Client: A lysine on a loop, just ahead of a helix, stands out at this site on a HEPN domain-containing protein from Chloroflexota.

The target sequence is: MDDPTWKEVALYIENAHESLSVAKLNLDNDFYAAAINRAYYAIFYAANALLVTKNLSRSKHTGVLAAFRQHFVKTGLVSPELSEIYGQVMDDRHEGDYELITATSQEDAAIDLQQAHRFVDAVEAWLTKESWL

The starting minibinder, 76 residues long, is: SVRQAFFDAVFREFLDLHAEAKRAMRAAGQERTSPDQLFYAGNDRGDEIVEEAGLDDEDYDDLIDVVYYAAVEVSR

Predicted complex (target, then binder):
Amino acid sequence: MDDPTWKEVALYIENAHESLSVAKLNLDNDFYAAAINRAYYAIFYAANALLVTKNLSRSKHTGVLAAFRQHFVKTGLVSPELSEIYGQVMDDRHEGDYELITATSQEDAAIDLQQAHRFVDAVEAWLTKESWL
Amino acid sequence: SVRQAFFDAVFREFLDLHAEAKRAMRAAGQERTSPDQLFYAGNDRGDEIVEEAGLDDEDYDDLIDVVYYAAVEVSR
Repeated sequence: MDDPTWKEVALYIENAHESLSVAKLNLDNDFYAAAINRAYYAIFYAANALLVTKNLSRSKHTGVLAAFRQHFVKTGLVSPELSEIYGQVMDDRHEGDYELITATSQEDAAIDLQQAHRFVDAVEAWLTKESWL
Repeated sequence: SVRQAFFDAVFREFLDLHAEAKRAMRAAGQERTSPDQLFYAGNDRGDEIVEEAGLDDEDYDDLIDVVYYAAVEVSR
């Protein structure tokens, strides 16, 4: 196993978990938009961990999502539910075009954090099953 | 430039493609369409263009951004 690749996968997953912890802290302190933002980054880092296993990287957020869908979702390696979670949390993070004209609610932030946990847990389970963790 | 004309043409194509997807989703009972729903619906066509044009990694990233920004525009 290539030591730099294993280390990079592990670092992305560590960053994903740190982002979940910060999201929870923001949620508990009524910083709901910030909580969603950190929930999104948890998903983003977990997706990047998957891309590393395929020796893929993308320089833009849209590219990471597209590559995740192309190489993991459409191939059946992970559940289509993960694709929906990623897209929904990304949309919630981008306020204006999702008609998030009103302030972000606790319920919205709590749901997105829950979904981000599901995403990270599923990615971690896949990485463990495939002997990357 | 030739490159700019290419991405302008892609943007116009995806405005049309996303508008069709939006109409289909509304006809199926969706009251709103999100940027990501339209983006995802366009990803297969985006991948086809990458292959047809032989785009490198930098141009791939730019093309996927164009697909997404067209989805944002149409979702408004």

How do they meet?

Consultant: All the structures and binding outcomes here come from computed predictions, not measurements. That lysine, K60, shares a positively charged surface with target R58, R69 and K74. The binder's third helix covers K60 and neighboring T62, its second helix faces R69 and K74, and the preceding loop reaches target D91.

Client: What do Q37M and Y40N do together in the second helix?

Consultant: Computed binding goes down. Binder Y40 originally rests against target R69, while Q37 has no steady partner. The variant cannot be placed reliably, so neither mutation can be singled out.

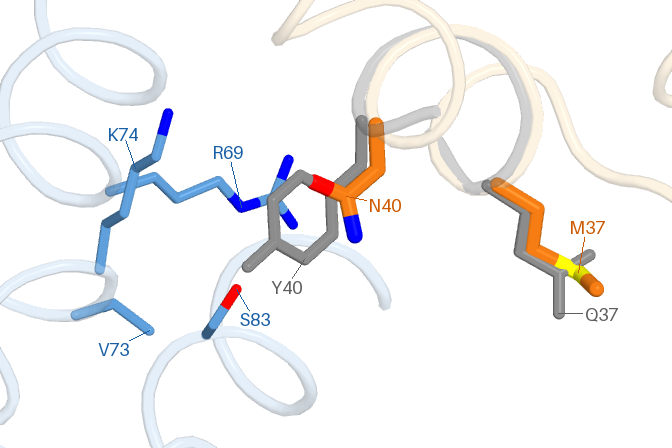
Y40N and Q37M near target R69 and K74, with old side chains gray, new ones orange and target residues blue. The close-ups each come from a single predicted structure, whose polar contacts are dashed; the text counts only contacts that most of the models share.

Client: And Y40A with I64A?

Consultant: Predicted affinity decreases sharply, leaving no dependable pose. Binder I64, on the third helix, normally lies against target T62 and A66. The alanines plausibly strip packing from both helices.

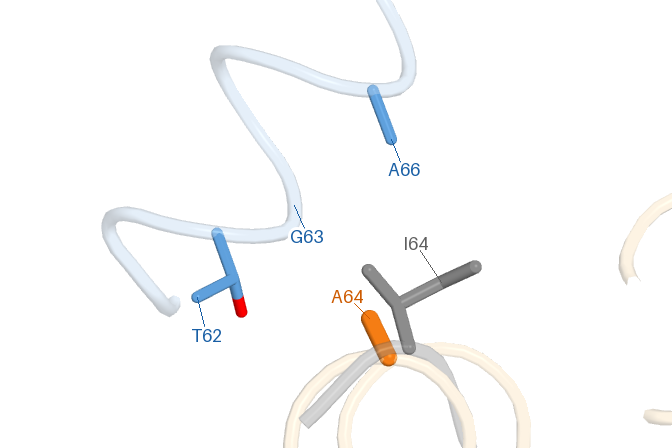
I64A, laid onto the earlier pose, beside target T62, G63 and A66.

Client: What about S34T in the binder's loop?

Consultant: Predicted binding is greatly improved, making this the best design so far. Threonine keeps serine's hydrogen bond to target D91. Binder R32 and D57 gain salt bridges to target E95 and R58, respectively, and binder D47 meets Q70, although F39 leaves target T62. The added methyl may steady the loop.

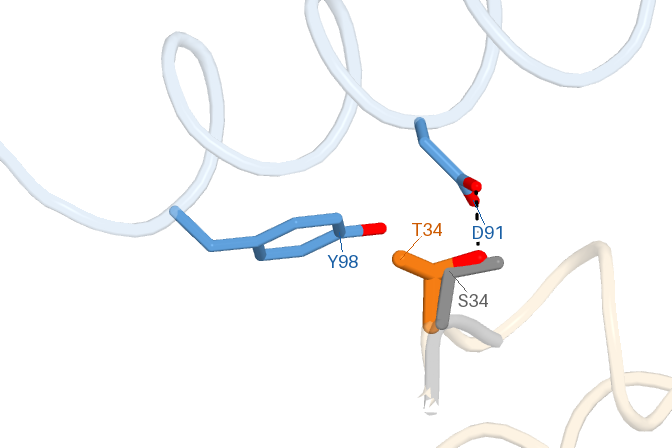
S34T beside target D91 and Y98.

Client: Keeping T34, how does D62K fare?

Consultant: It is predicted to diminish binding severely. This third-helix aspartate pairs with target K60, and a lysine would probably repel that partner. No reliable pose emerges.

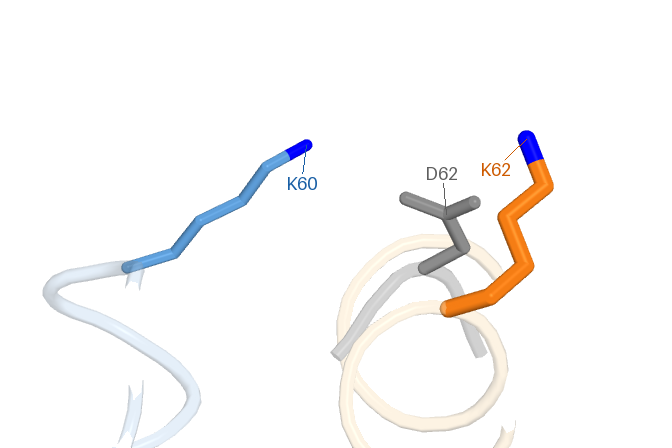
D62K with target K60.

Client: Suppose the loop takes R32K and T34K.

Consultant: Computed binding goes far down, and the placement becomes uncertain. Binder R32's salt bridge to target E95 and T34's hydrogen bond to D91 are both at stake. Lysines complement those acids in charge, but perhaps not in geometry.

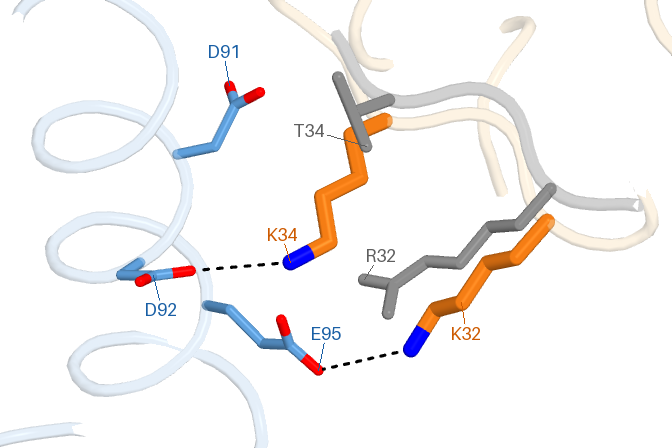
T34K and R32K near target D91, D92 and E95.

Client: What happens with D65T on the third helix?

Consultant: Predicted binding is reduced. Threonine preserves the hydrogen bond to target T62 but gives up both packing and a salt bridge with K60, suggesting that the hydrogen bond is only part of the aspartate's contribution.

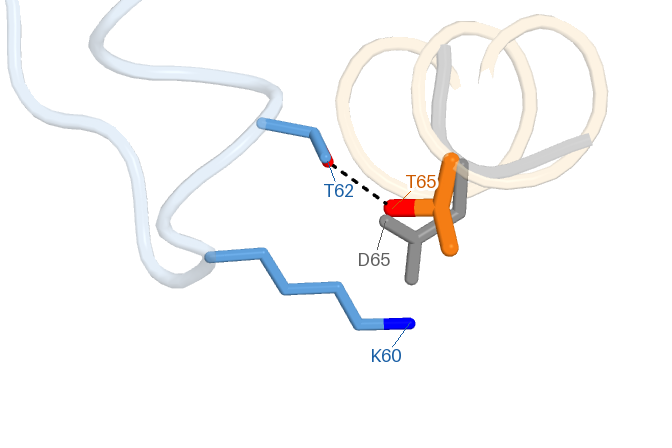
D65T beside target K60 and T62.

Client: How about R32K with D36Y?

Consultant: Predicted affinity decreases steeply. Binder D36, on the second helix, forms a salt bridge with target R69, sits against G87 and makes a backbone hydrogen bond with D91. A bulky, neutral tyrosine may not fit, but the pose is unreliable and R32K could contribute.

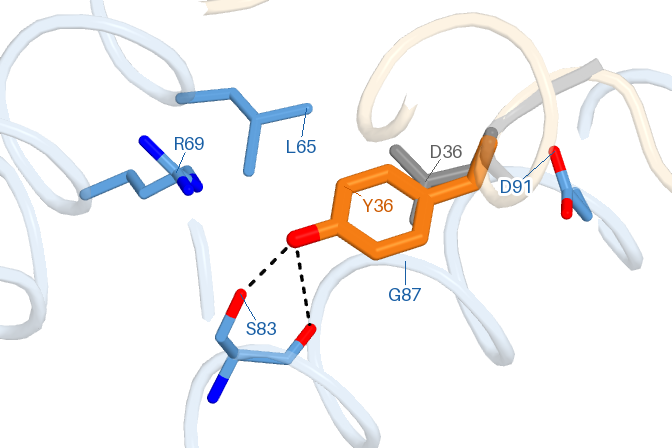
D36Y among target R69, G87 and D91.

Client: And R32Y with D36E?

Consultant: This pair is predicted to diminish binding greatly, with no trustworthy pose. Tyrosine cannot replace the salt bridge to target E95, and glutamate keeps its charge but may be too long beside G87. Either could be responsible.

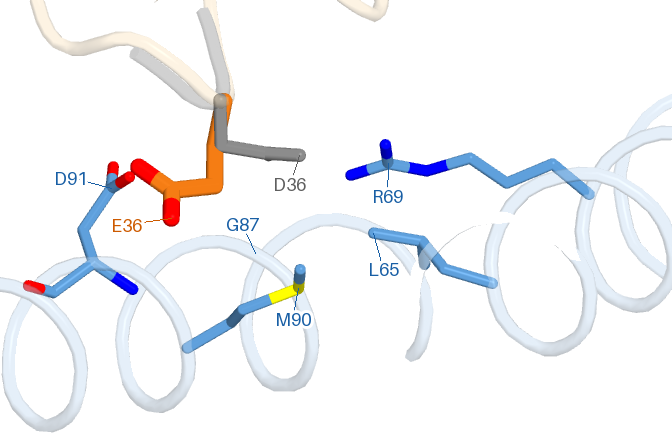
D36E, laid onto the earlier pose, near target R69, G87 and D91.

Client: What comes of T33V and D47W?

Consultant: Computed binding goes up, and both join the best design so far. On the second helix, D47 touches target Q70 and pairs with K74. Tryptophan loses that salt bridge but both packs against and hydrogen-bonds to Q70. Loop position 33 has no steady contact before or after, though an indirect contribution remains possible.

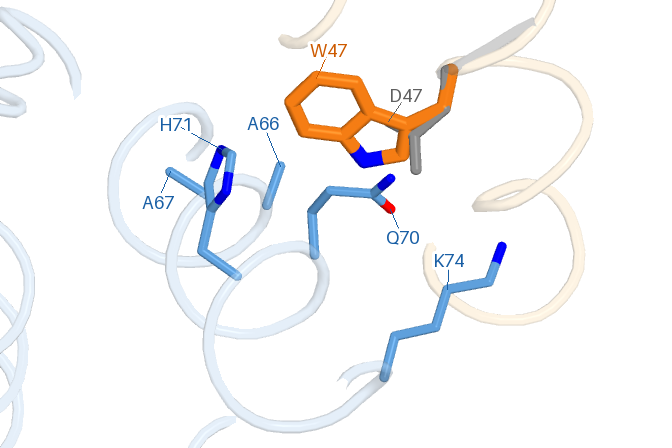
D47W near target A66, Q70 and K74.

Client: From there, what do T34A and Y60N do?

Consultant: Predicted binding is much reduced. Alanine loses the hydrogen bond to target D91. On the third helix, asparagine loses tyrosine's packing against target R58 and its hydrogen bond to the G63 backbone. The binder also shifts, separating its R32 from target E95, so the damage seems to spread beyond the mutated positions.

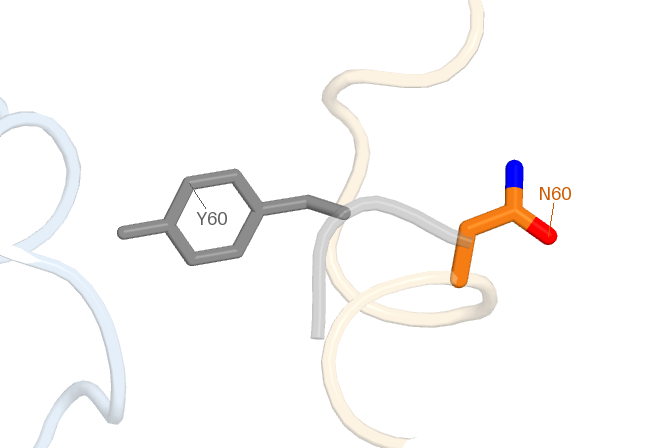
Y60N, with the old binder laid onto the new pose.

Client: What about Y60T with Y69R, both on the third helix?

Consultant: Predicted affinity increases substantially, and this variant becomes the best design so far. Threonine only grazes target R58 and drops the bond to G63, while binder position 69 has no steady contact either way. Elsewhere, binder F39, W47 and I64 gain packing on target T62, A66 and G63, respectively, although W47's hydrogen bond to Q70 and D65's salt bridge to K60 disappear. A smaller residue at 60 may let the helices settle closer, but the two mutations are not separated.

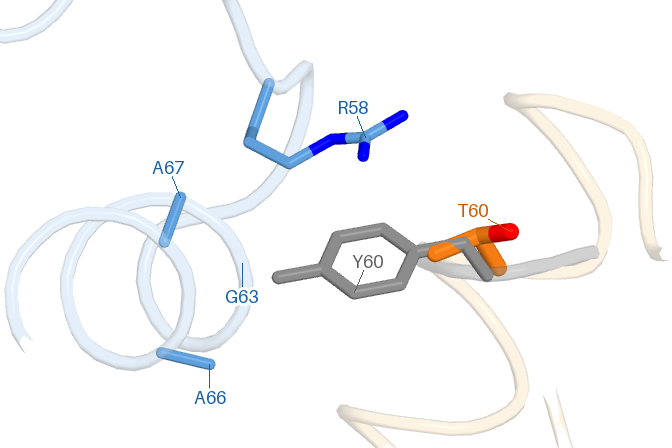
Y60T beside target R58, G63 and A66.

Client: With those carried forward, how does D62I do?

Consultant: Computed binding goes down markedly. Isoleucine makes no lasting contact where aspartate pairs with target K60, and binder F39 slips off T62. Together with D62K, this suggests that the negative charge itself matters.

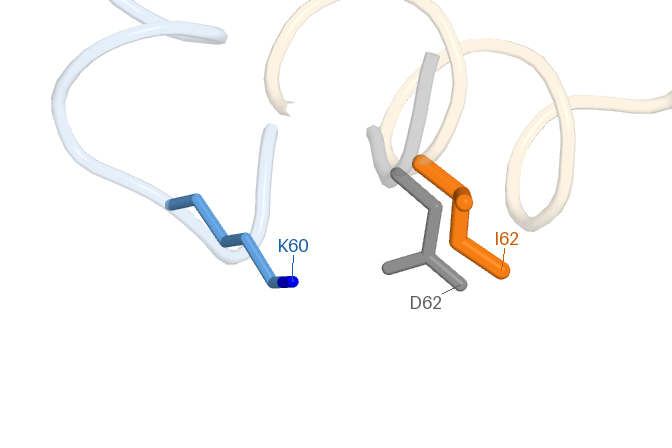
D62I with target K60.

Client: And F39M on the second helix?

Consultant: The result is a large decrease in predicted affinity. Phenylalanine spans target T62 and L65, whereas methionine reaches only T62. A flexible chain apparently covers this patch less well than a broad ring.

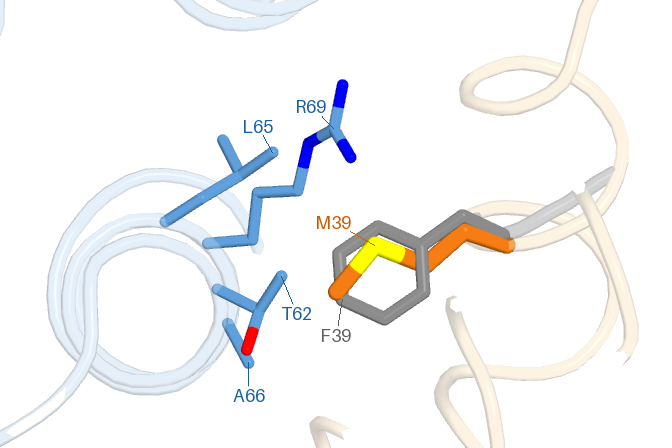
F39M beside target T62 and L65.

Client: What does D36Q do alone?

Consultant: Predicted binding is strongly reduced. Glutamine still touches target G87 and D91, but the R69 salt bridge becomes a hydrogen bond and the backbone bond with D91 is lost. Binder Y68 also leaves target M90. A short acid seems best suited here, consistent with the tyrosine and glutamate variants.

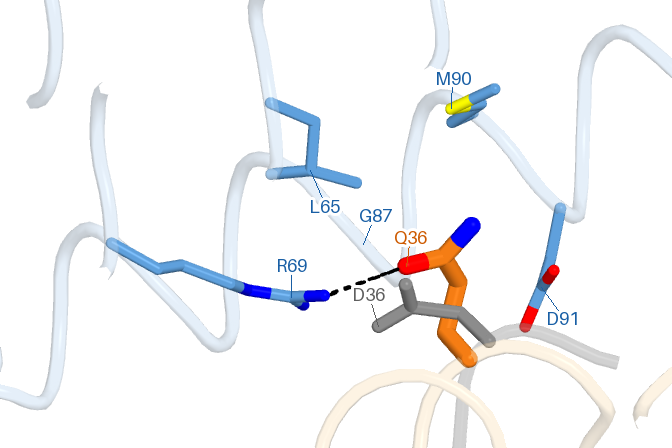
D36Q among target R69, G87, M90 and D91.

Client: And Y40A by itself?

Consultant: Predicted binding is essentially unchanged, so Y40 stays. Alanine hardly reaches target R69, where tyrosine packs, but binder W47 gains a hydrogen bond to the A66 backbone and T60 settles against R58. This points toward I64A as the costlier half of the earlier alanine pair, although the surrounding design differs.

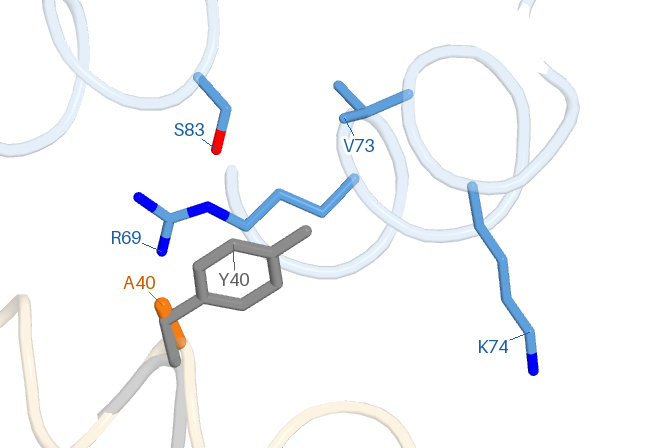
Y40A near target R69, V73 and K74.

Client: How do T60W and D61T fare?

Consultant: Computed binding goes down heavily, and no credible pose remains. On the third helix, binder D61 pairs with target R58, hydrogen-bonds to S59 and lies against K60. Threonine removes its charge, while tryptophan may crowd a spot where T60 only brushes R58. Their shares of the loss are unclear.

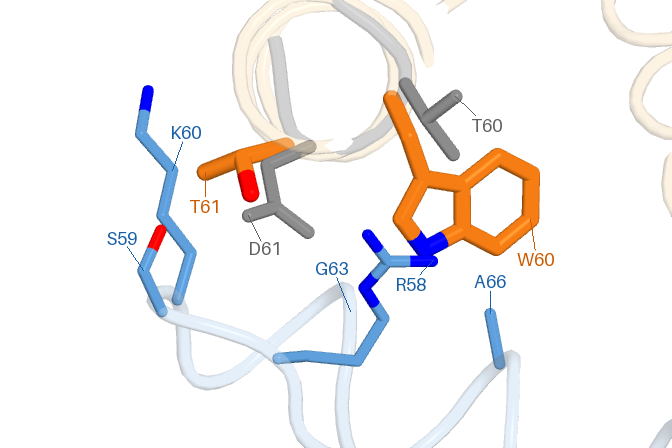
D61T and T60W, laid onto the earlier pose, near target R58, S59 and K60.

Client: Which design ranks highest overall?

Consultant: The variant carrying T33V, S34T, D47W, Y60T and Y69R, whose modelled interface is confident and whose predicted binding is far above the start's.

Its sequence is: SVRQAFFDAVFREFLDLHAEAKRAMRAAGQERVTPDQLFYAGNDRGWEIVEEAGLDDEDTDDLIDVVYRAAVEVSR

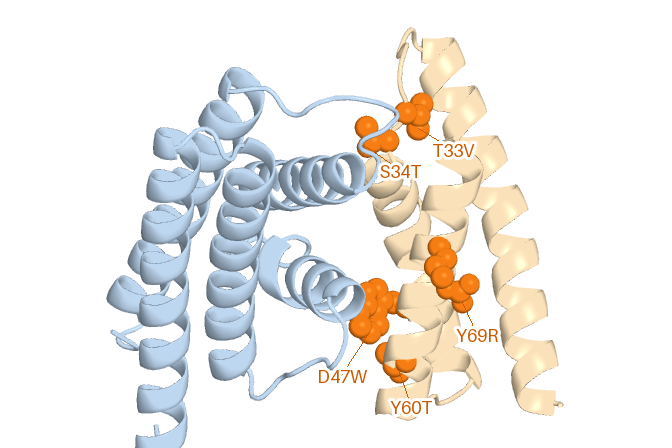
The whole final complex, with the target pale blue, the binder pale orange and side chains that differ from the start as orange spheres.

Client: So what does this target want from a binder?

Consultant: The predictions favor acids facing its basic residues, most clearly binder D36 against target R69 and D62 against K60. Aspartate also beats threonine at binder position 65, while D61 against target R58 has support only from a paired mutation. Between the charges, they favor an aromatic F39 over target T62 and L65, and probably a hydrophobic I64 over T62, G63 and A66.

In the binder's loop, threonine is preferred to serine at 34, facing target D91, with R32 reaching E95. A large W47 and a small T60 are favored, each alongside a companion mutation, and position 40 tolerates alanine. The changes to avoid are neutralizing or reversing the key acids, replacing the ring at 39 with a flexible chain and, less certainly, breaking the loop's polar contacts.